Designing a minibinder against a crystallin domain protein

The target is a Streptomyces killer toxin-like beta/gamma crystallin domain-containing protein from Micromonospora.

Target sequence: MGVNAILKKAAIGVAAAATLTAGTVVATAGPAAAAMGQGRVQLCSQGNYWSYLEYTGTYLSSYRVAPGSCGKWDIPAGTYQIEVRGMFNTSSSTFWMGSFAASASSNPGWKVYTRGTTANGGQDAWWYATQS

Starting binder: MINIIFAGGGKEIARFVIDEKDDDVKIKKTINKAENVKLSYKGFKELSKLFLTEKEQKVVLEAFEEVLKELKQ

Folding the sequences together gives this model.
């Protein structure tokens, strides 16, 4: 477990701002270290659209994340999957992009990267997630 | 151990589990049939450098190309 591997796997070292949404657990700001802490999730919007997360098992969602930006939060208690959603650029509509199993017990936590474009009714949008 | 999930159009497209031990990289891959979903290789390649070693990246990108072939993109 070399220092080079740790540095290479580090997220860009920017502390995430804590944000509060109605009905969500307050996300605490912390270093975007290489490993995502237990029960944490980061979302980076890397397509041409805003994206956000919904926490299945709760009535909670994350703040929306602008293209080129990231947010980090605690995964709320009661969550058993995370749903990824995008927002169309030309309307107030959103689109579901799929889901993955995750919870406040996920260790390490998850990093999610939304990609692509909103073209073809959101079918040209995709994401990947890494637990690392 | 690194888990990577790829999804689009509301469907999981692929899942890679990568484990590096003693300079050897092993990958377990699950590739699902999916329709009308497009993945982009270029953007993923650049970003994977942030969380994969060079050896891991080579294995993962080869697996990604298999996914693209299965999707006939």
């Amino acid at each position: 477990m070399g220092v080079n591997a740790i540095l290479k796997k580090a997220a860009i070292g920017v502390a995430a701002a804590a944000t509060l949404t109605a009905g969500t657990v307050v996300a605490t700001a912390g270093p975007a270290a290489a490993a995502m802490g237990q029960g944490r999730v980061q979302l980076c919007s890397q397509g041409n659209y805003w994206s956000y997360l919904e926490y299945t098992g709760t009535y909670l969602s994350s703040y929306r994340v602008a293209p080129g930006s990231c947010g980090k939060w605690d995964i709320p208690a009661g969550t058993y999957q995370i749903e990824v959603r995008g927002m169309f650029n030309t309307s107030s509509s959103t689109f579901w992009m799929g889901s993955f199993a995750a919870s406040a017990s996920s260790n390490p936590g998850w990093k999610v990267y939304t990609r692509g474009t909103t073209a073809n009714g959101g079918q040209d949008a995709w994401w990947y997630a890494t637990q690392s | 151990m690194i888990n990577i999930i790829f999804a689009g159009g509301g469907k999981e497209i692929a899942r890679f589990v990568i484990d590096e031990k003693d300079d050897d990289v092993k990958i377990k891959k699950t590739i699902n049939k999916a329709e009308n979903v497009k993945l982009s290789y270029k953007g993923f390649k650049e970003l994977s450098k942030l969380f994969l070693t060079e050896k891991e990246q080579k294995v993962v990108l080869e697996a990604f190309e298999e996914v693209l072939k299965e999707l006939k993109q």

Every structure and outcome described here comes from prediction, and none from a measurement of affinity.

Problem: How does the starting binder, the first parent, respond to the loop changes K11R/N36E?

Solution: The mutant is computed to be unfavorable and is dropped. Binder K11 and N36 only graze target M97 and Q123, respectively, and the mutant cannot be placed reliably. Such light contacts do not explain the result.

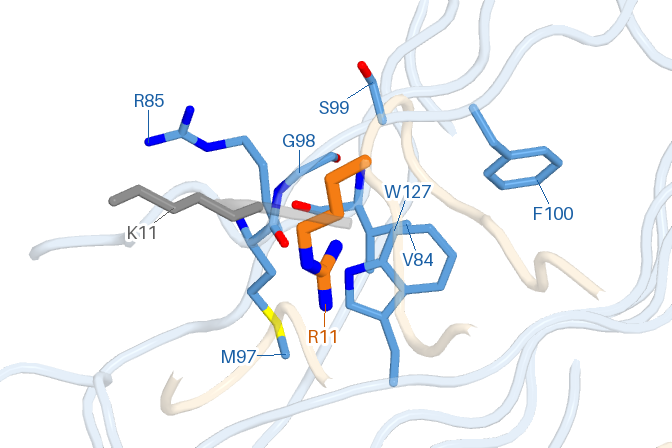
K11R overlaid on the parent's pose near target M97, G98 and W127, with the old side chain gray, the new one orange and target residues blue. These views use one predicted model apiece and draw its polar contacts as dashes; some don't hold up in repeat predictions, and the text doesn't count them.

Problem: What does G9N/L47D do, changing a loop and the first helix?

Solution: It is computed to be strongly favorable and becomes the parent. Binder L47 only brushes target Q46 and Y128, whereas D47 forms a salt bridge with target R115 and both hydrogen-bonds to and packs against Y128. Binder N9, like G9, makes only light contact, while K38 gains a salt bridge to target D124. Charge pairing probably helps, though neither change is tested alone.

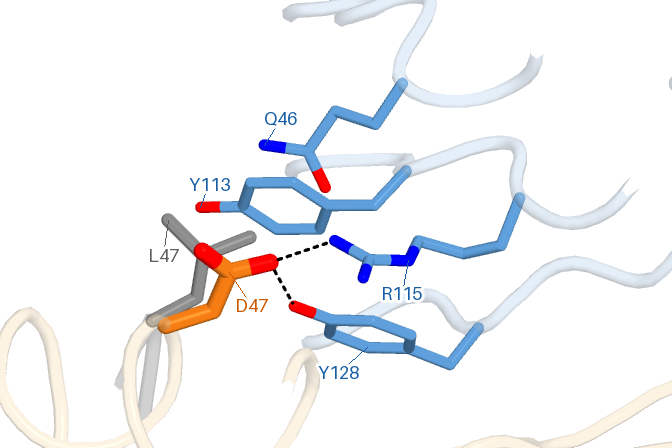
L47D beside target Q46, Y113, R115 and Y128, with the old binder overlaid on the new pose.

Problem: What follows from K38R/D47L, in a loop and the first helix?

Solution: This pair is computed to be strongly unfavorable, so the parent stays. Binder K38 and D47 form salt bridges with target D124 and R115, and the mutant has no dependable pose. Arginine keeps its position's positive charge, but leucine cannot pair with R115, a plausible cost.

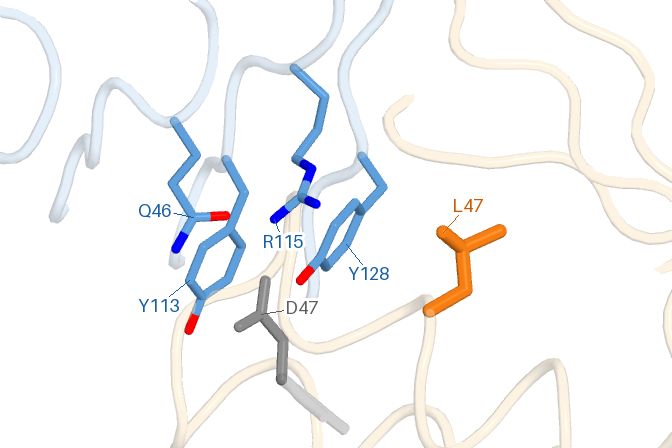
D47L overlaid on the parent's pose near target R115 and Y128.

Problem: What if that helix change accompanies a strand change, as I4V/D47L?

Solution: Again the mutant is computed to be strongly unfavorable and is discarded. Binder I4 only skims target A129 and T130, and no reliable pose emerges after the changes. Both mutants that restore leucine fare alike, pointing to the aspartate's bonds with target R115 and Y128.

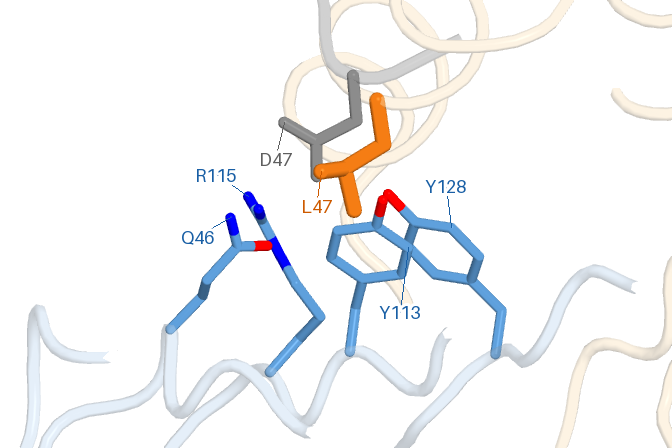
D47L on the parent's pose, with target Q46, Y113, R115 and Y128.

Problem: How does M1E/F51W fare, at the strand's start and the first helix's end?

Solution: It is computed to be roughly neutral and is not kept. Binder E1 grazes target Q131 as M1 does. Binder F51 rests against target Y128 and T130, and W51 against A32 and T130, so the larger ring may simply trade contacts.

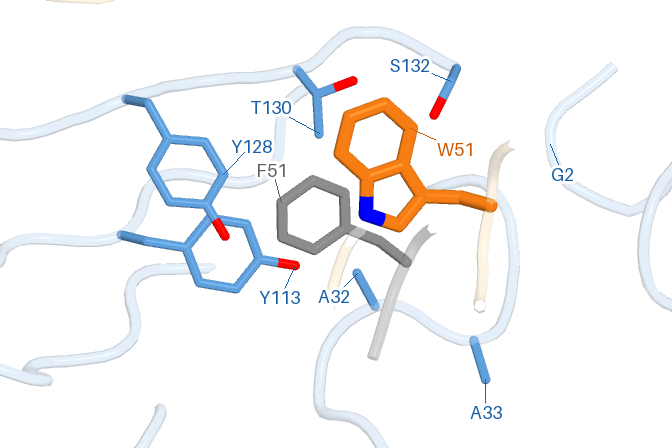
F51W among target A32, Y113, Y128 and T130.

Problem: What happens with F6Y/D22A, in the strand and a loop?

Solution: The combination is computed to be strongly unfavorable, leaving the parent in place. Binder Y6 keeps the packing of F6 against target Y128 and adds W126, while position 22 has no lasting contact either way. However, the binder shifts, and its N3 and K38 lose backbone hydrogen bonds to target T130 and W126, which may outweigh the added packing.

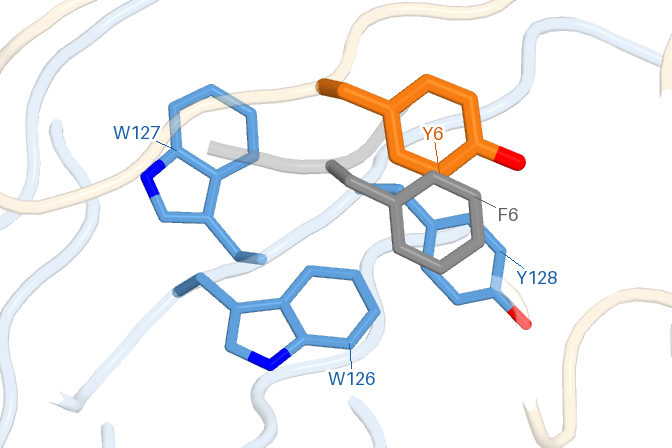
F6Y beside target W126, W127 and Y128.

Problem: What comes of M1S/N3I, both early in the strand?

Solution: Computed to be favorable, this mutant becomes the parent. Binder S1 packs against target S132, where M1 only brushes Q131. Binder I3 gives up the hydrogen bonds of N3, but I2 takes over backbone bonding to target T130 and Q131, and binder I4 replaces I5 against target W110. The strand appears to slide by one residue, perhaps into a better fit, with neither change isolated as the cause.

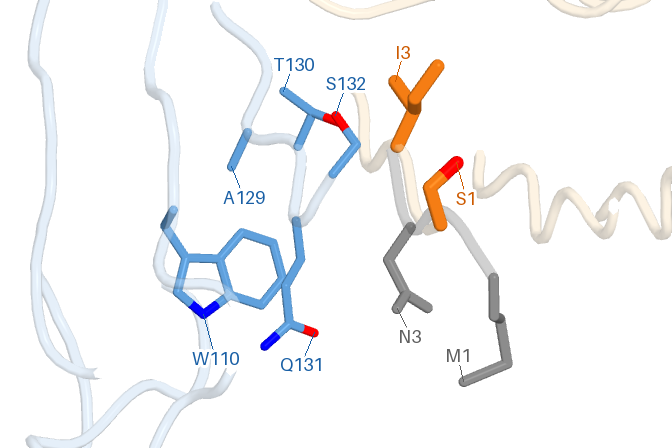
M1S/N3I near target W110, T130, Q131 and S132.

Problem: How do the loop changes K38H/L52R compare with this parent?

Solution: They are computed to be unfavorable and are set aside. Binder H38 hydrogen-bonds to target D124 but lacks the lysine's salt bridge there and its backbone bond to target W126. Histidine, shorter and mostly uncharged, may suit the acid less well. Binder position 52 makes only glancing contact before and after, though it could contribute.

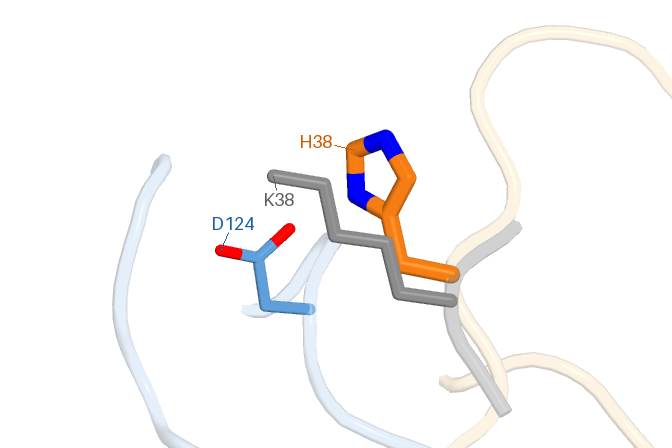
K38H next to target D124.

Problem: What is the effect of I2M/L39Y, in the strand and a loop?

Solution: The effect is computed to be strongly unfavorable, and the parent stands. Binder M2 retains backbone pairing with target Q131 but loses the bond to T130, while binder Y39 lies against target W126 as leucine does. Binder A7 and D47 also lose hydrogen bonds to target W127 and Q46, suggesting a disturbance beyond the changed sites.

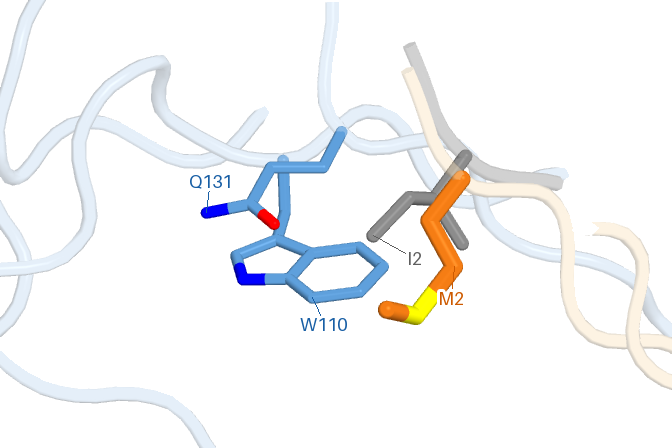
I2M beside target W110 and Q131.

Problem: What does G43S alone do in the first helix?

Solution: This change is computed to be strongly unfavorable and is rejected. Binder G43 makes a backbone hydrogen bond to target R115, and with serine the binder finds no convincing placement. The helix may approach too closely here to admit even a small side chain.

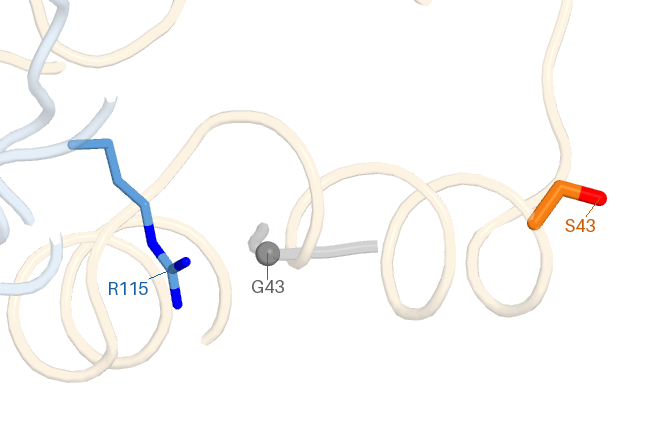
G43S overlaid on the parent's pose near target R115.

Problem: And F6L/G43Q, in the strand and the first helix?

Solution: It too is computed to be strongly unfavorable and is dropped. The binder docks differently: Q43 lacks the glycine's bond to target R115, and binder L6 lies against target W126 and Y128, whereas F6 pairs with and packs against target W127. This fits crowding at position 43, although losing the aromatic ring may also matter.

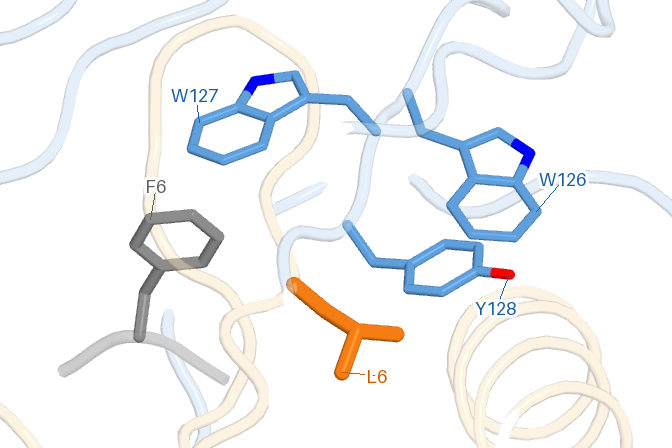
F6L near target W126, W127 and Y128, with the old binder overlaid on the new pose.

Problem: How does the strand take I3Y/A7V?

Solution: The mutant is computed to be unfavorable, so the parent remains. Unlike the lightly touching I3, binder Y3 packs against target W110 and Q131, and it takes over backbone pairing with Q131 from binder I2. Binder V7 bonds to target W127, as A7 does, and adds packing. The strand seems to slip back to its earlier alignment, which may cancel the benefit of larger side chains.

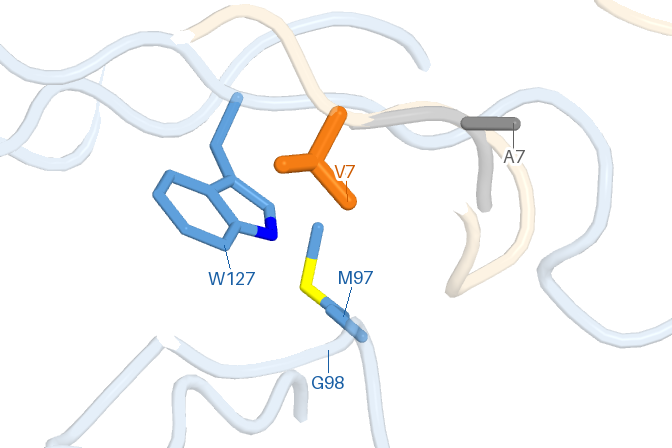
A7V near target M97, G98 and W127, with the old binder overlaid on the new pose.

Problem: What about G8L, in the loop just after the strand?

Solution: Leucine here is computed to be unfavorable and is not kept. Binder G8 pairs its backbone with target A125, while L8 instead leans on target W126. The pose shifts and binder I2 loses its bonds to target T130 and Q131, so glycine may help keep the whole strand aligned.

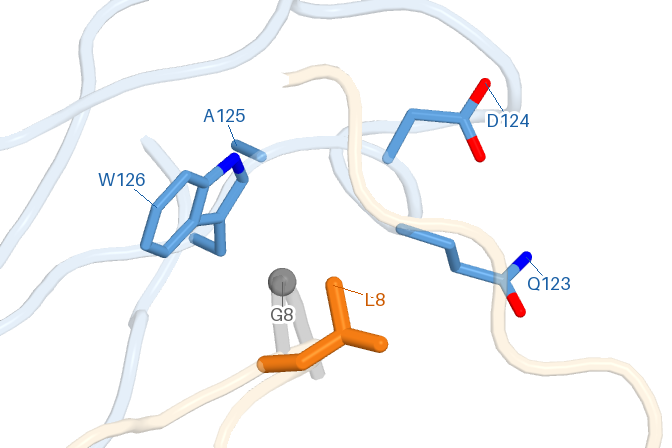
G8L near target A125 and W126, with the old binder overlaid on the new pose.

Problem: How does L50D, in the first helix, fare?

Solution: The change is computed to be favorable and gives a new parent. Binder L50 only grazes target A33, K111 and Y113. D50 hydrogen-bonds to target Q42 and Y113 and makes a backbone hydrogen bond with K111. A carboxylate probably suits this polar patch because it accepts hydrogen bonds that leucine's side chain cannot.

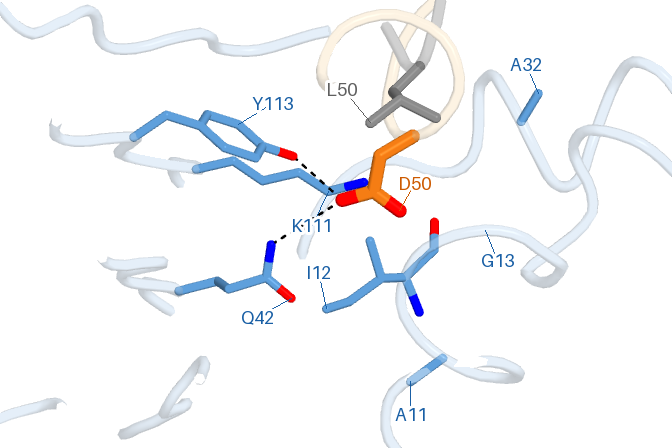
L50D among target Q42, K111 and Y113.

Problem: What results from F6V/D47M, in the strand and the first helix?

Solution: The pair is computed to be unfavorable and is discarded. In a different pose, binder V6 meets target W126 and Y128 instead of pairing with W127. Binder M47 holds no lasting contact, forfeiting the aspartate's links to target Q46, Y113, R115 and Y128. Either loss could be responsible.

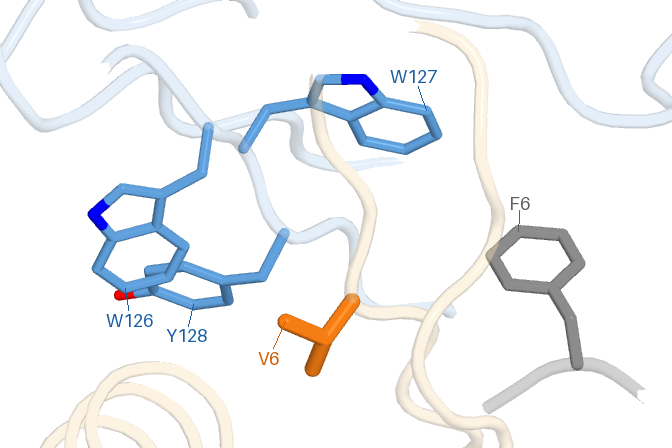
F6V near target W126, W127 and Y128, with the old binder overlaid on the new pose.

Problem: What does F51N do at the end of the first helix?

Solution: It is computed to be unfavorable, and phenylalanine stays. Binder F51 packs against target Y113, Y128 and T130, whereas N51 only brushes A32, K111 and Y113. The binder shifts, losing backbone bonds at its A7, K38 and G43. Since the earlier mutant with tryptophan is tolerated, this site seems to prefer a large ring.

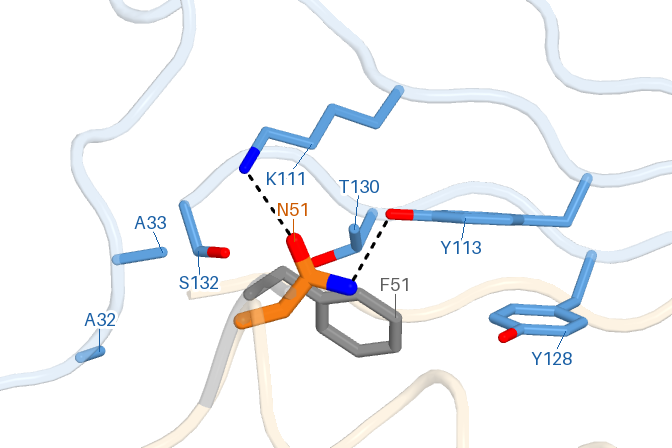
F51N among target Y113, Y128 and T130.

Problem: How does S1Q/E56W turn out, in the strand and the second helix?

Solution: This mutant is computed to be strongly unfavorable and is set aside. Binder Q1 keeps the serine's packing against target S132 and adds hydrogen bonds to T130 and S132, while position 56 has no stable contact in either form. The pose shifts, costing binder I2 its packing against target Q131 and binder F51 its backbone bond to target S132. These contacts do not explain so large an effect.

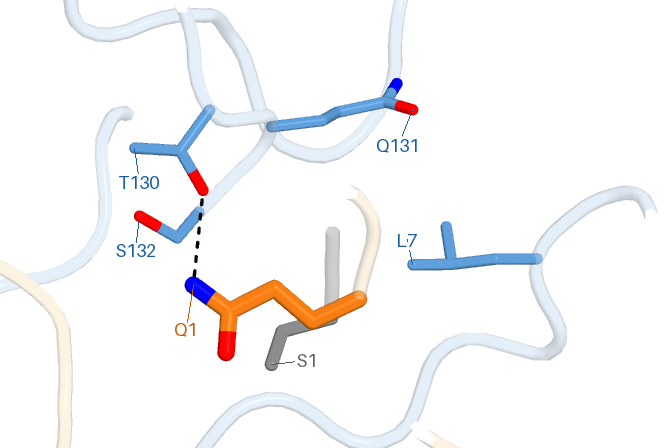
S1Q beside target T130, Q131 and S132.

Problem: What happens with G8K, in the loop following the strand?

Solution: Lysine is computed to be strongly unfavorable, so the parent is retained. The backbone pairing of binder G8 with target A125 gives way to K8 packing against target D124 and W126 in a different pose. As with leucine, a side chain here appears to disrupt the pairing, even with an opposite charge nearby.

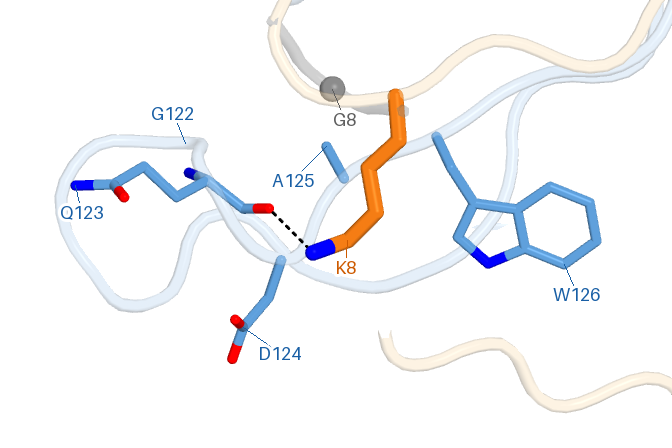
G8K near target D124, A125 and W126, with the old binder overlaid on the new pose.

The best design carries M1S/N3I/G9N/L47D/L50D. It is computed to be strongly favorable relative to the start, and its interface is predicted with confidence.

Final binder: SIIIIFAGNGKEIARFVIDEKDDDVKIKKTINKAENVKLSYKGFKEDSKDFLTEKEQKVVLEAFEEVLKELKQ

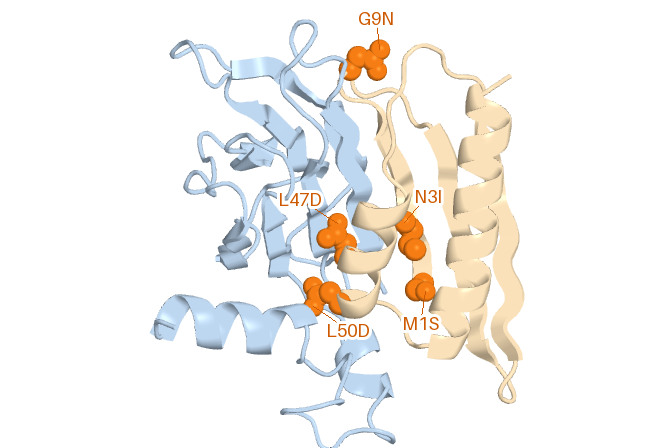
The final complex, with the target pale blue, the binder pale orange and side chains that differ from the start as orange spheres.

The predictions favor a binder strand and adjoining loop whose I2, I4, F6 and G8 pair backbone to backbone with target Q131, A129, W127 and A125, an alignment seen with serine at position 1 and isoleucine at 3. Nonpolar side chains cover the target's aromatic residues: binder I2 and I4 on W110, F6 on W127, and I5, L39, F44 and F64 on W126. A large ring at binder position 51 suits the surface around target Y128 and T130.

Beside that packing, the predictions favor aspartate at binder position 47 for target R115 and Y128, aspartate at 50 for target Q42 and Y113, and lysine at 38 next to target D124. They disfavor nonpolar replacements for binder D47, added side chains at G8 or G43, and extra packing gained at the expense of the strand's backbone alignment.